# Minibinder edits against a LysR-family regulator

The target was a LysR-family regulatory helix-turn-helix protein from Pseudacidovorax, possibly a single domain of it.

Target sequence: MIQGISLRHLRFFMAVARAASIRRAAEQLPTDASNLSRAIRELEYRLGDVALFDRRRRPIRLTPAGSALADRGRELEEHFVRVVQQMSRSQPDAAPHDAQGRGR

Starting minibinder, 83 residues: PNIGVAIAEMAINHATDFAGDHDLGEFSGDIQDLQDEISDISDKAGEDPEKASREARKVMRKAMKLVAIMVPAEHAAIAAAHN

Folding the sequences together gives this model.
């Protein structure tokens, strides 16, 4: 079942699902619309050629398989965000600062 | 293809990558145990897909907990390097 599907694929999928638009989702990610579209198609292929979005409509909508992935993947995506935040906070240049209104 | 199993596999891949990226080889046995568990669930998924999905969700959460343990271990290694 695991065949090159990664947490990055899940992140990209979740962003598109939230934005209902590949273009808008790409604006919120370090990627462009072309890479994002390709990642979604790769995910669909590796899940057994399962359509995750109904692209015949605007805004695009989740299929039943897409809804299942979004529901079940949400917990994992949230965990990834927390891990990234924890690793960033441990870096030496995460220096504290005074609130600007109080630093006068 | 079982969506629940796929998500659990993503979580295990995340734990594997994290351990490798941060040189946390002491967790390789725990990761292998999760890989074995999800492989067994995946092999049986056709018999009872709903049960496989429920069991896969438990494996996903185990993988997430493992990563949560690895973050403090990485912080401890960084702190020791400053000594």
């Amino acid at each position: 079942m695991i065949q090159g599907i990664s947490l990055r694929h899940l992140r990209f999928f979740m962003a598109v699902a939230r934005a209902a638009s590949i273009r808008r989702a790409a604006e919120q990610l370090p990627t462009d619309a072309s890479n994002l579209s390709r990642a979604i198609r790769e995910l669909e292929y590796r899940l057994g050629d399962v359509a995750l979005f109904d692209r015949r409509r605007r805004p695009i909508r989740l299929t039943p398989a897409g809804s299942a992935l979004a529901d079940r993947g949400r917990e994992l995506e949230e965990h990834f965000v927390r891990v990234v935040q924890q690793m960033s906070r441990s870096q030496p240049d995460a220096a504290p600062h005074d609130a600007q209104g109080r630093g006068r | 293809p079982n969506i629940g199993v796929a998500i659990a596999e993503m979580a295990i891949n995340h734990a594997t990558d994290f351990a490798g990226d941060h040189d946390l080889g002491e967790f390789s046995g725990d990761i292998q145990d999760l890989q074995d568990e999800i492989s067994d669930i995946s092999d049986k998924a056709g018999e009872d897909p709903e049960k496989a999905s429920r069991e896969a969700r438990k494996v996903m959460r185990k993988a997430m907990k493992l990563v949560a343990i690895m973050v403090p271990a990485e912080h401890a290694a960084i702190a020791a390097a400053h000594n």

The site on the target combined an N-terminal loop (M1 to S6) with a helical surface, where nonpolar residues such as L10, L47, L69, L76 and M87 lay alongside R72, E75 and H79. The binder met it mainly through helices 1 and 3.

All structures and binding effects here were computed, and confirming them would take experiments. Each round edited the incumbent, the best binder up to that point.

## Round 1: M10G

M10, in binder helix 1, rested against target I5 and L10. With glycine there, predicted affinity decreased sharply, and the starting design remained the incumbent. The variant could not be placed reliably, probably because removing the side chain emptied a hydrophobic part of the interface. Glycine also tends to loosen helices.

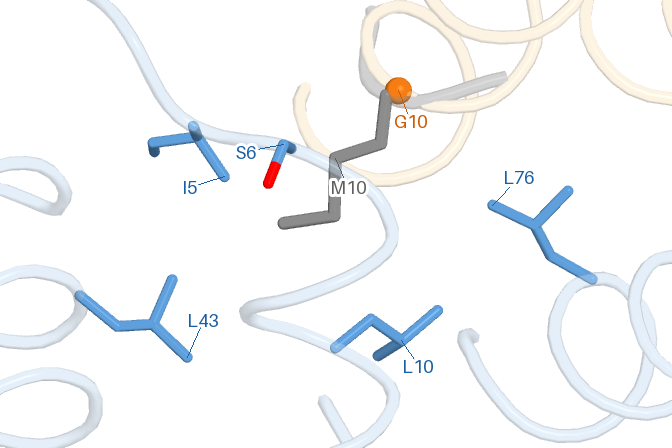
M10G laid onto the earlier design's pose, with the old side chain gray, the new residue orange and target residues, including I5 and L10, blue. Only one of the repeated predictions is pictured each time, with dashes for its possible hydrogen bonds; some don't hold up in repeat predictions, and the text doesn't count them.

## Round 2: A68D

A68, in binder helix 3, only grazed target H79. The aspartate variant ranked far better and became the incumbent. D68 lay against H79 and hydrogen-bonded to it, and the backbone of binder M64 gained a bond to the same histidine. These polar interactions apparently outweighed a lost contact between binder F18 and target V83.

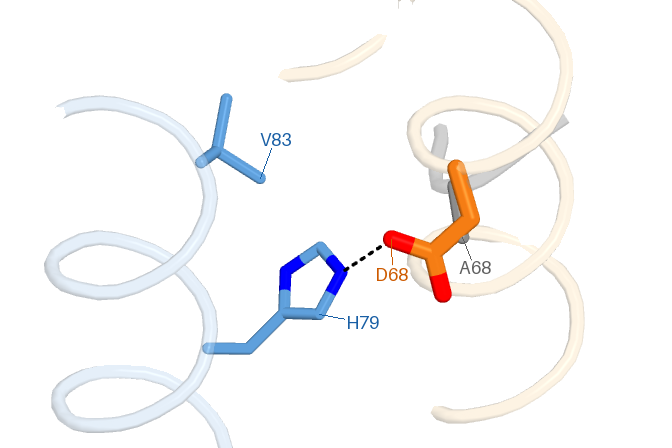
A68D beside target H79 and V83.

## Round 3: I3D

I3, early in binder helix 1, contacted target L47, A68 and L69. Aspartate was predicted to destabilize the complex severely and was discarded. No dependable binding geometry emerged, plausibly because a carboxylate loses water and gains no partner on such a nonpolar patch.

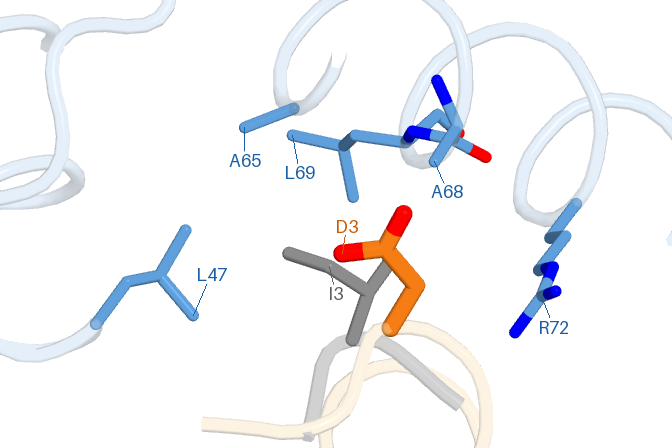
I3D laid onto the earlier design's pose, near target L47, A68 and L69.

## Round 4: P1M and E74Y

The binder's terminal P1 touched target L47, while E74 in helix 3 touched target M87. The double edit outperformed the incumbent in silico and was carried forward. Binder M1 reached target I5 and formed a backbone-to-backbone hydrogen bond with L47. Y74 kept the M87 contact, and binder F18 regained target V83. Both new side chains plausibly suited their nonpolar neighbors, but neither was tested alone.

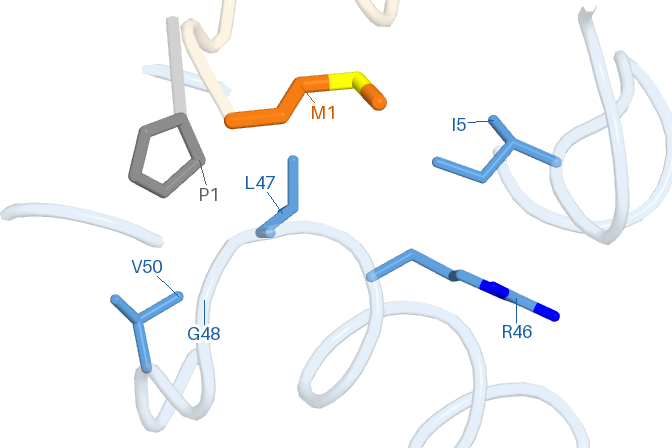
P1M with target I5, R46 and L47.

## Round 5: A11W

A11, in binder helix 1, sat against target L76. Tryptophan ranked far worse and was dropped. Modelling found no convincing arrangement of the complex, suggesting that a space fitted by a methyl group could not hold an indole ring.

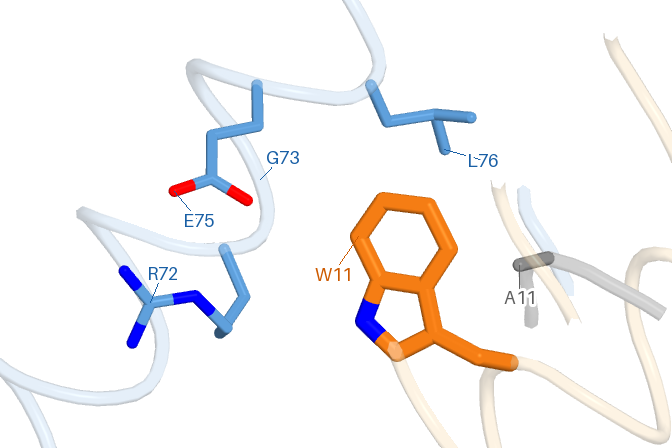
A11W near target R72, G73, E75 and L76.

## Round 6: E9I

E9, in binder helix 1, leaned on target I2. Predicted affinity increased with isoleucine, and the edit joined the incumbent. I9 contacted target I2, Q3 and I5, so a branched hydrocarbon probably matched this isoleucine-rich loop better than a charged side chain had.

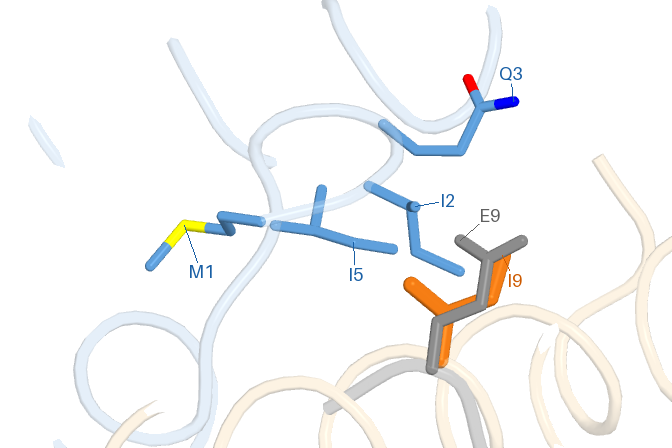
E9I alongside target I2, Q3 and I5.

## Round 7: S53W

S53, in binder helix 3, made marginal contact with target R72. The tryptophan variant ranked about level with the incumbent, which stayed. W53 lay against R72, and binder E50 formed a salt bridge with that arginine, but the added contacts brought no evident advantage.

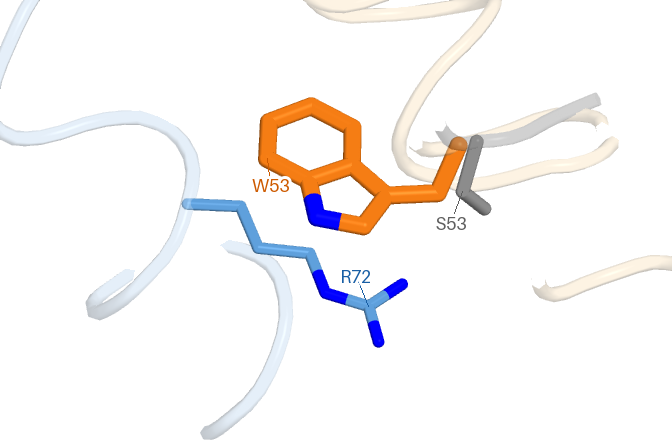
S53W next to target R72.

## Round 8: I7W and H22N

In binder helix 1, I7 nestled among target L69, R72, G73 and L76, and H22 touched target M87. The pair underperformed badly in silico and was rejected. W7 kept those neighbors, added target L10 and hydrogen-bonded to the L69 backbone, while N22 had no lasting partner. Binder M1 lost its hold on target L47, and binder R57 came close to the like-charged target R72. The bulky ring may have shifted the binder, although the H22 edit could also have contributed.

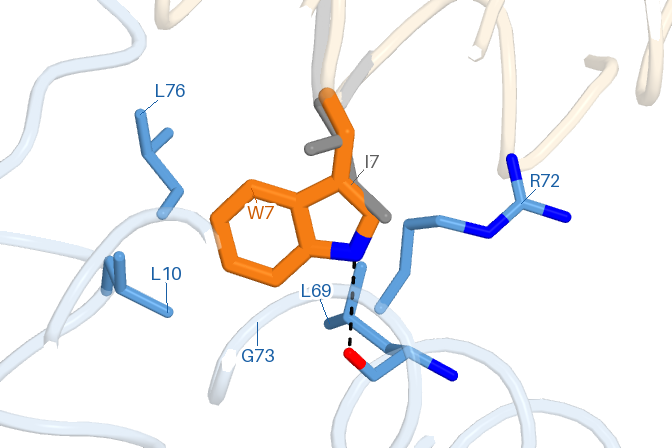
I7W among target L10, L69, R72, G73 and L76.

## Round 9: H75Y

H75, in binder helix 3, brushed target Q86 and M87. Tyrosine left predicted affinity essentially unchanged and was not kept. Y75 contacted target M87 and S90 and hydrogen-bonded to the M87 backbone, gains perhaps offset by binder F18 losing target V83.

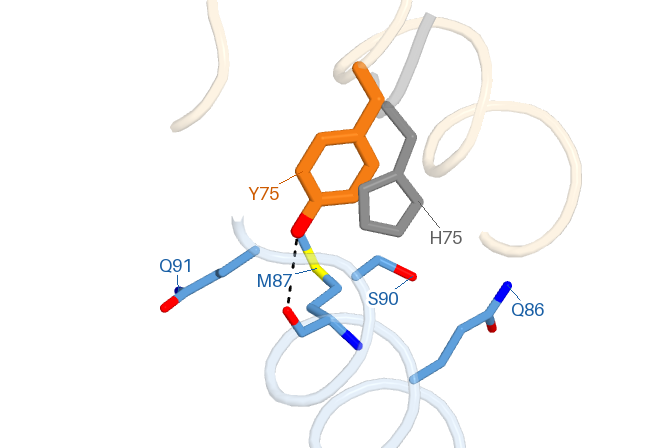
H75Y with target Q86, M87 and S90.

## Round 10: M60K

M60, in binder helix 3, lay against target E75. Lysine ranked about the same, so methionine stayed. K60 traded that packing for a salt bridge with E75, whose attraction may only have repaid the cost of partly dehydrating two charges.

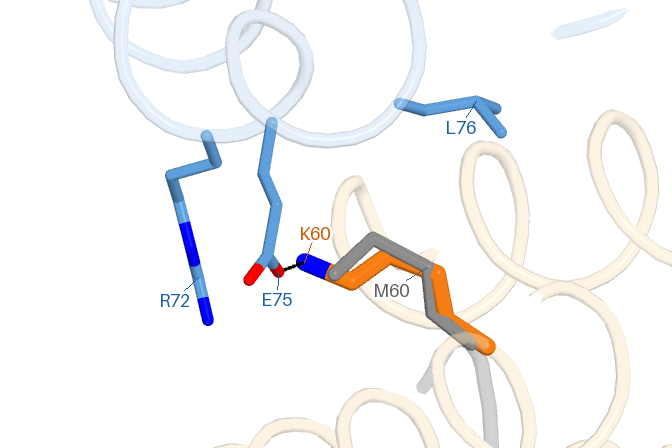
M60K near target R72, E75 and L76.

## Round 11: R57K

R57, in binder helix 3, had no persistent target partner. The change to lysine was expected to leave affinity much as it was, and the incumbent stood. K57 just reached target E75, consistent with a peripheral swap that preserved charge.

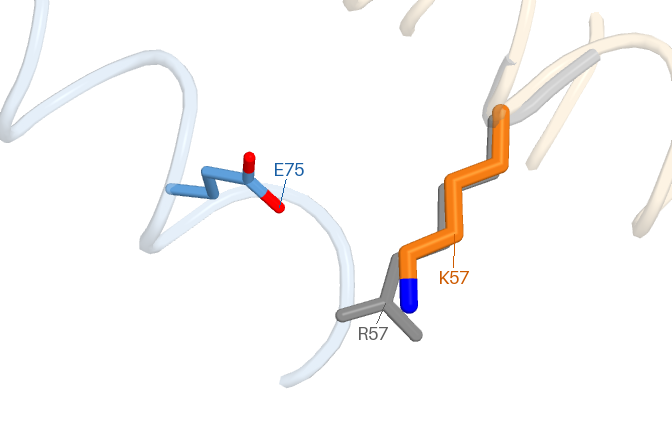
R57K and target E75.

## Round 12: G4D and M60Y

G4, in binder helix 1, scarcely met target R72, while binder M60 rested on target E75. Together the edits were predicted to destabilize the complex, and neither was retained. D4 formed a salt bridge with R72, and Y60 hydrogen-bonded to target E75 and the L76 backbone. However, binder I7 lost target G73 and L76, and binder M64 lost its bond to target H79. The new interactions seemingly displaced more valuable ones, though neither edit could be singled out.

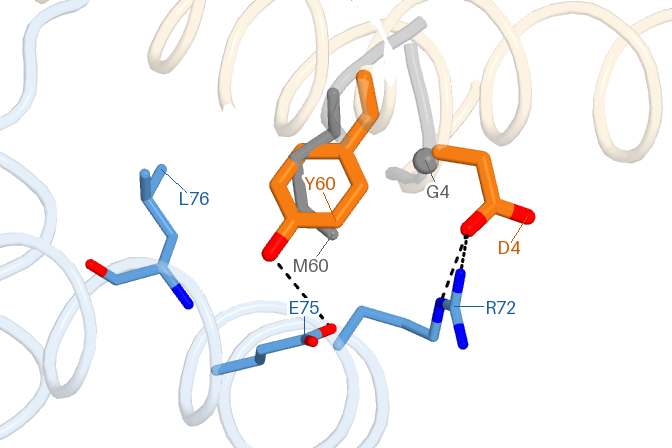
M60Y and G4D with target R72, E75 and L76.

## Round 13: N13V

N13, in binder helix 1, touched target M1 and hydrogen-bonded to the backbone of target I2 and I5. Valine was expected to reduce affinity and was set aside. V13 contacted only target S6. Without an amide, it could not satisfy the loop's backbone groups, the likely cause of the decline.

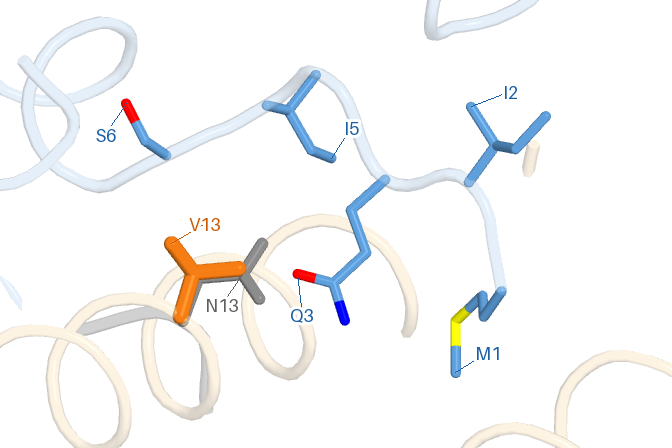
N13V beside target M1, I2, I5 and S6.

## Round 14: G4E

Binder G4, at the fringe of target R72, was next changed to glutamate. Predicted affinity held roughly steady, and glycine remained. E4 packed against R72 and formed a salt bridge, while binder M1 lost target I5. As at position 60, a new charge pair did not lift the ranking.

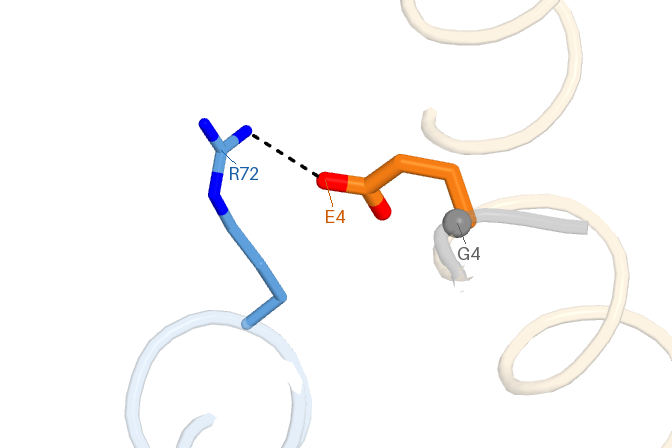
G4E facing target R72.

## Round 15: D17E

D17, in binder helix 1, lightly touched target M1. Glutamate performed comparably in silico and was not adopted. E17 made no sustained contact, so there was probably little at stake in lengthening this acid.

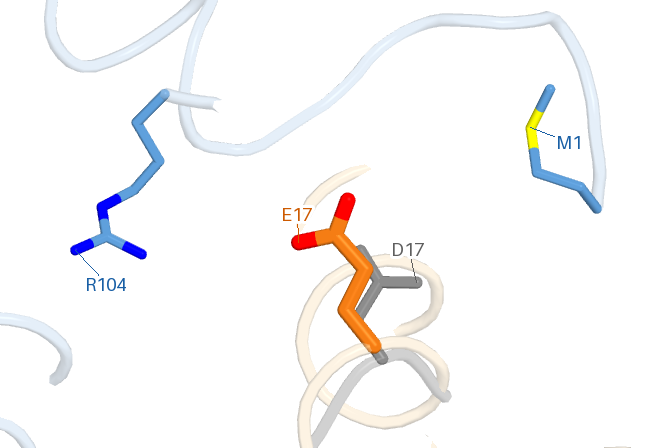
D17E with target M1 and R104.

## Round 16: D21N

D21, in binder helix 1, lacked a regular target contact. Asparagine ranked alongside the incumbent without replacing it. N21 was equally unengaged, suggesting that this charge mattered little to the interface.

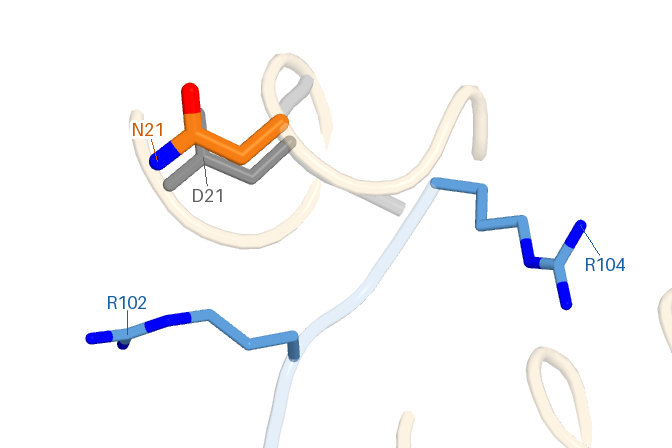
D21N with target R102 and R104.

## Round 17: M10I and V71A

Binder M10 contacted target I5, S6 and L10, and V71 in helix 3 met target M87. Predicted affinity decreased with the pair, which was discarded. I10 gained target L7 and L76 but lost L10, while A71 only skimmed target Q86 and M87. Shorter reach at either position could have been responsible.

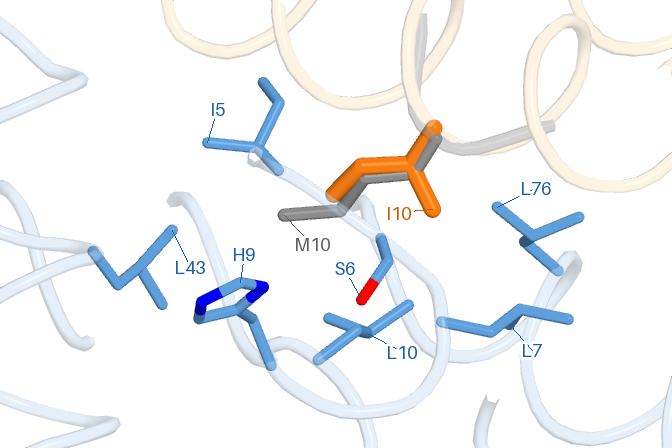
M10I among target I5, S6, L7, L10 and L76.

## Round 18: V71L

Binder V71, against target M87, was now changed alone. Leucine made no appreciable difference to predicted affinity, so valine stayed. L71 contacted target Q86 instead, apparently an even exchange.

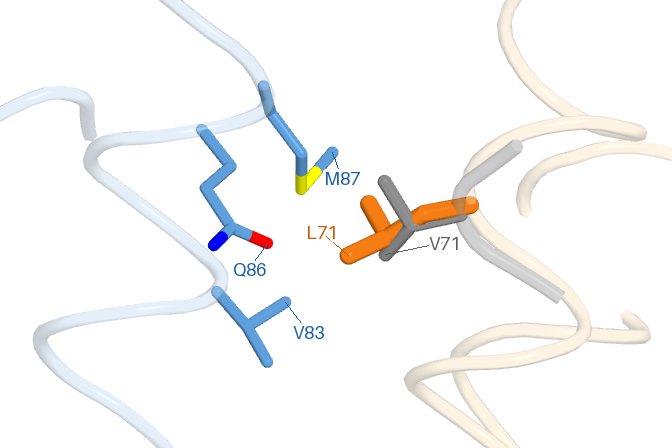
V71L near target V83, Q86 and M87.

## Round 19: I3F

Binder I3 lay on target A68 and L69 in the incumbent. Phenylalanine ranked about equally and was not carried forward. F3 also covered target L47 and A65, while binder M1 lost its packing against L47. Set beside I3D, this suggested that nonpolar character mattered more here than exact shape.

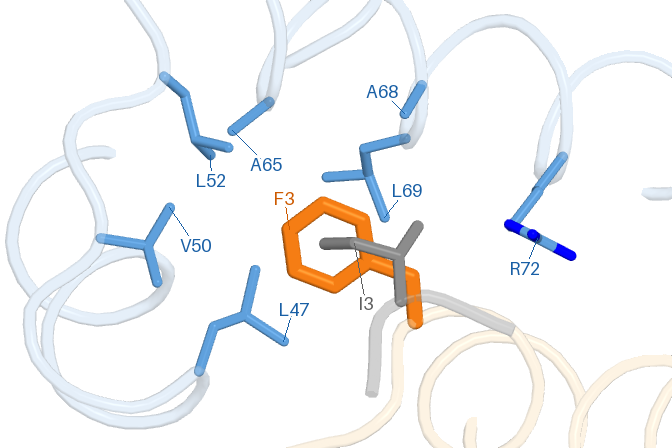
I3F against target L47, A65, A68 and L69.

## The final design

The best design overall carried P1M, E9I, A68D and E74Y. It ranked far better than the start, and its interface was predicted with confidence.

Final sequence: MNIGVAIAIMAINHATDFAGDHDLGEFSGDIQDLQDEISDISDKAGEDPEKASREARKVMRKAMKLVDIMVPAYHAAIAAAHN

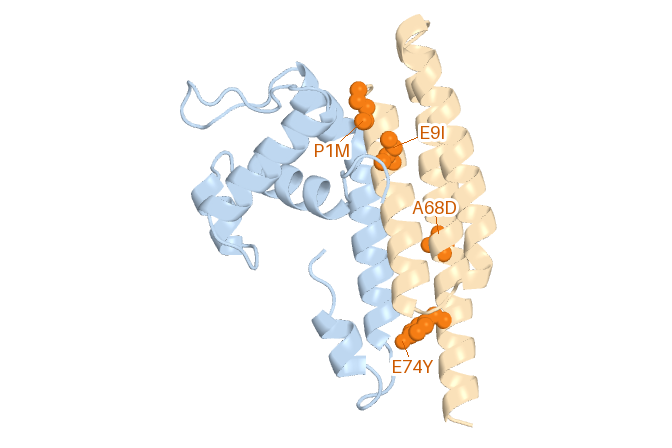
The final complex, with the target pale blue, the binder pale orange and side chains that differ from the start as orange spheres.

## What this target wants from a binder

Along binder helix 1, the predictions favored nonpolar side chains of suitable size: isoleucine or phenylalanine at 3 near target L69, isoleucine at 9 on the target's N-terminal loop, methionine at 10 reaching target L10, and a small alanine at 11 against target L76. Binder I7 filled the space between target L69 and L76, while binder H14 and F18 extended the interface to target F80, V83 and M87.

Polar residues were favored where they had specific hydrogen-bond partners, namely asparagine at 13 for the target's loop backbone and aspartate at 68 for target H79. Around the latter, binder R61, M64 and V67 covered target E75, H79 and V83. Binder M1 and Y74 were favored as a pair.

The predictions argued against an acid at 3, glycine at 10, great bulk at 11 and losing the amide at 13, and less certainly against tryptophan at 7. Extra salt bridges to target R72 or E75 offered no predicted gain.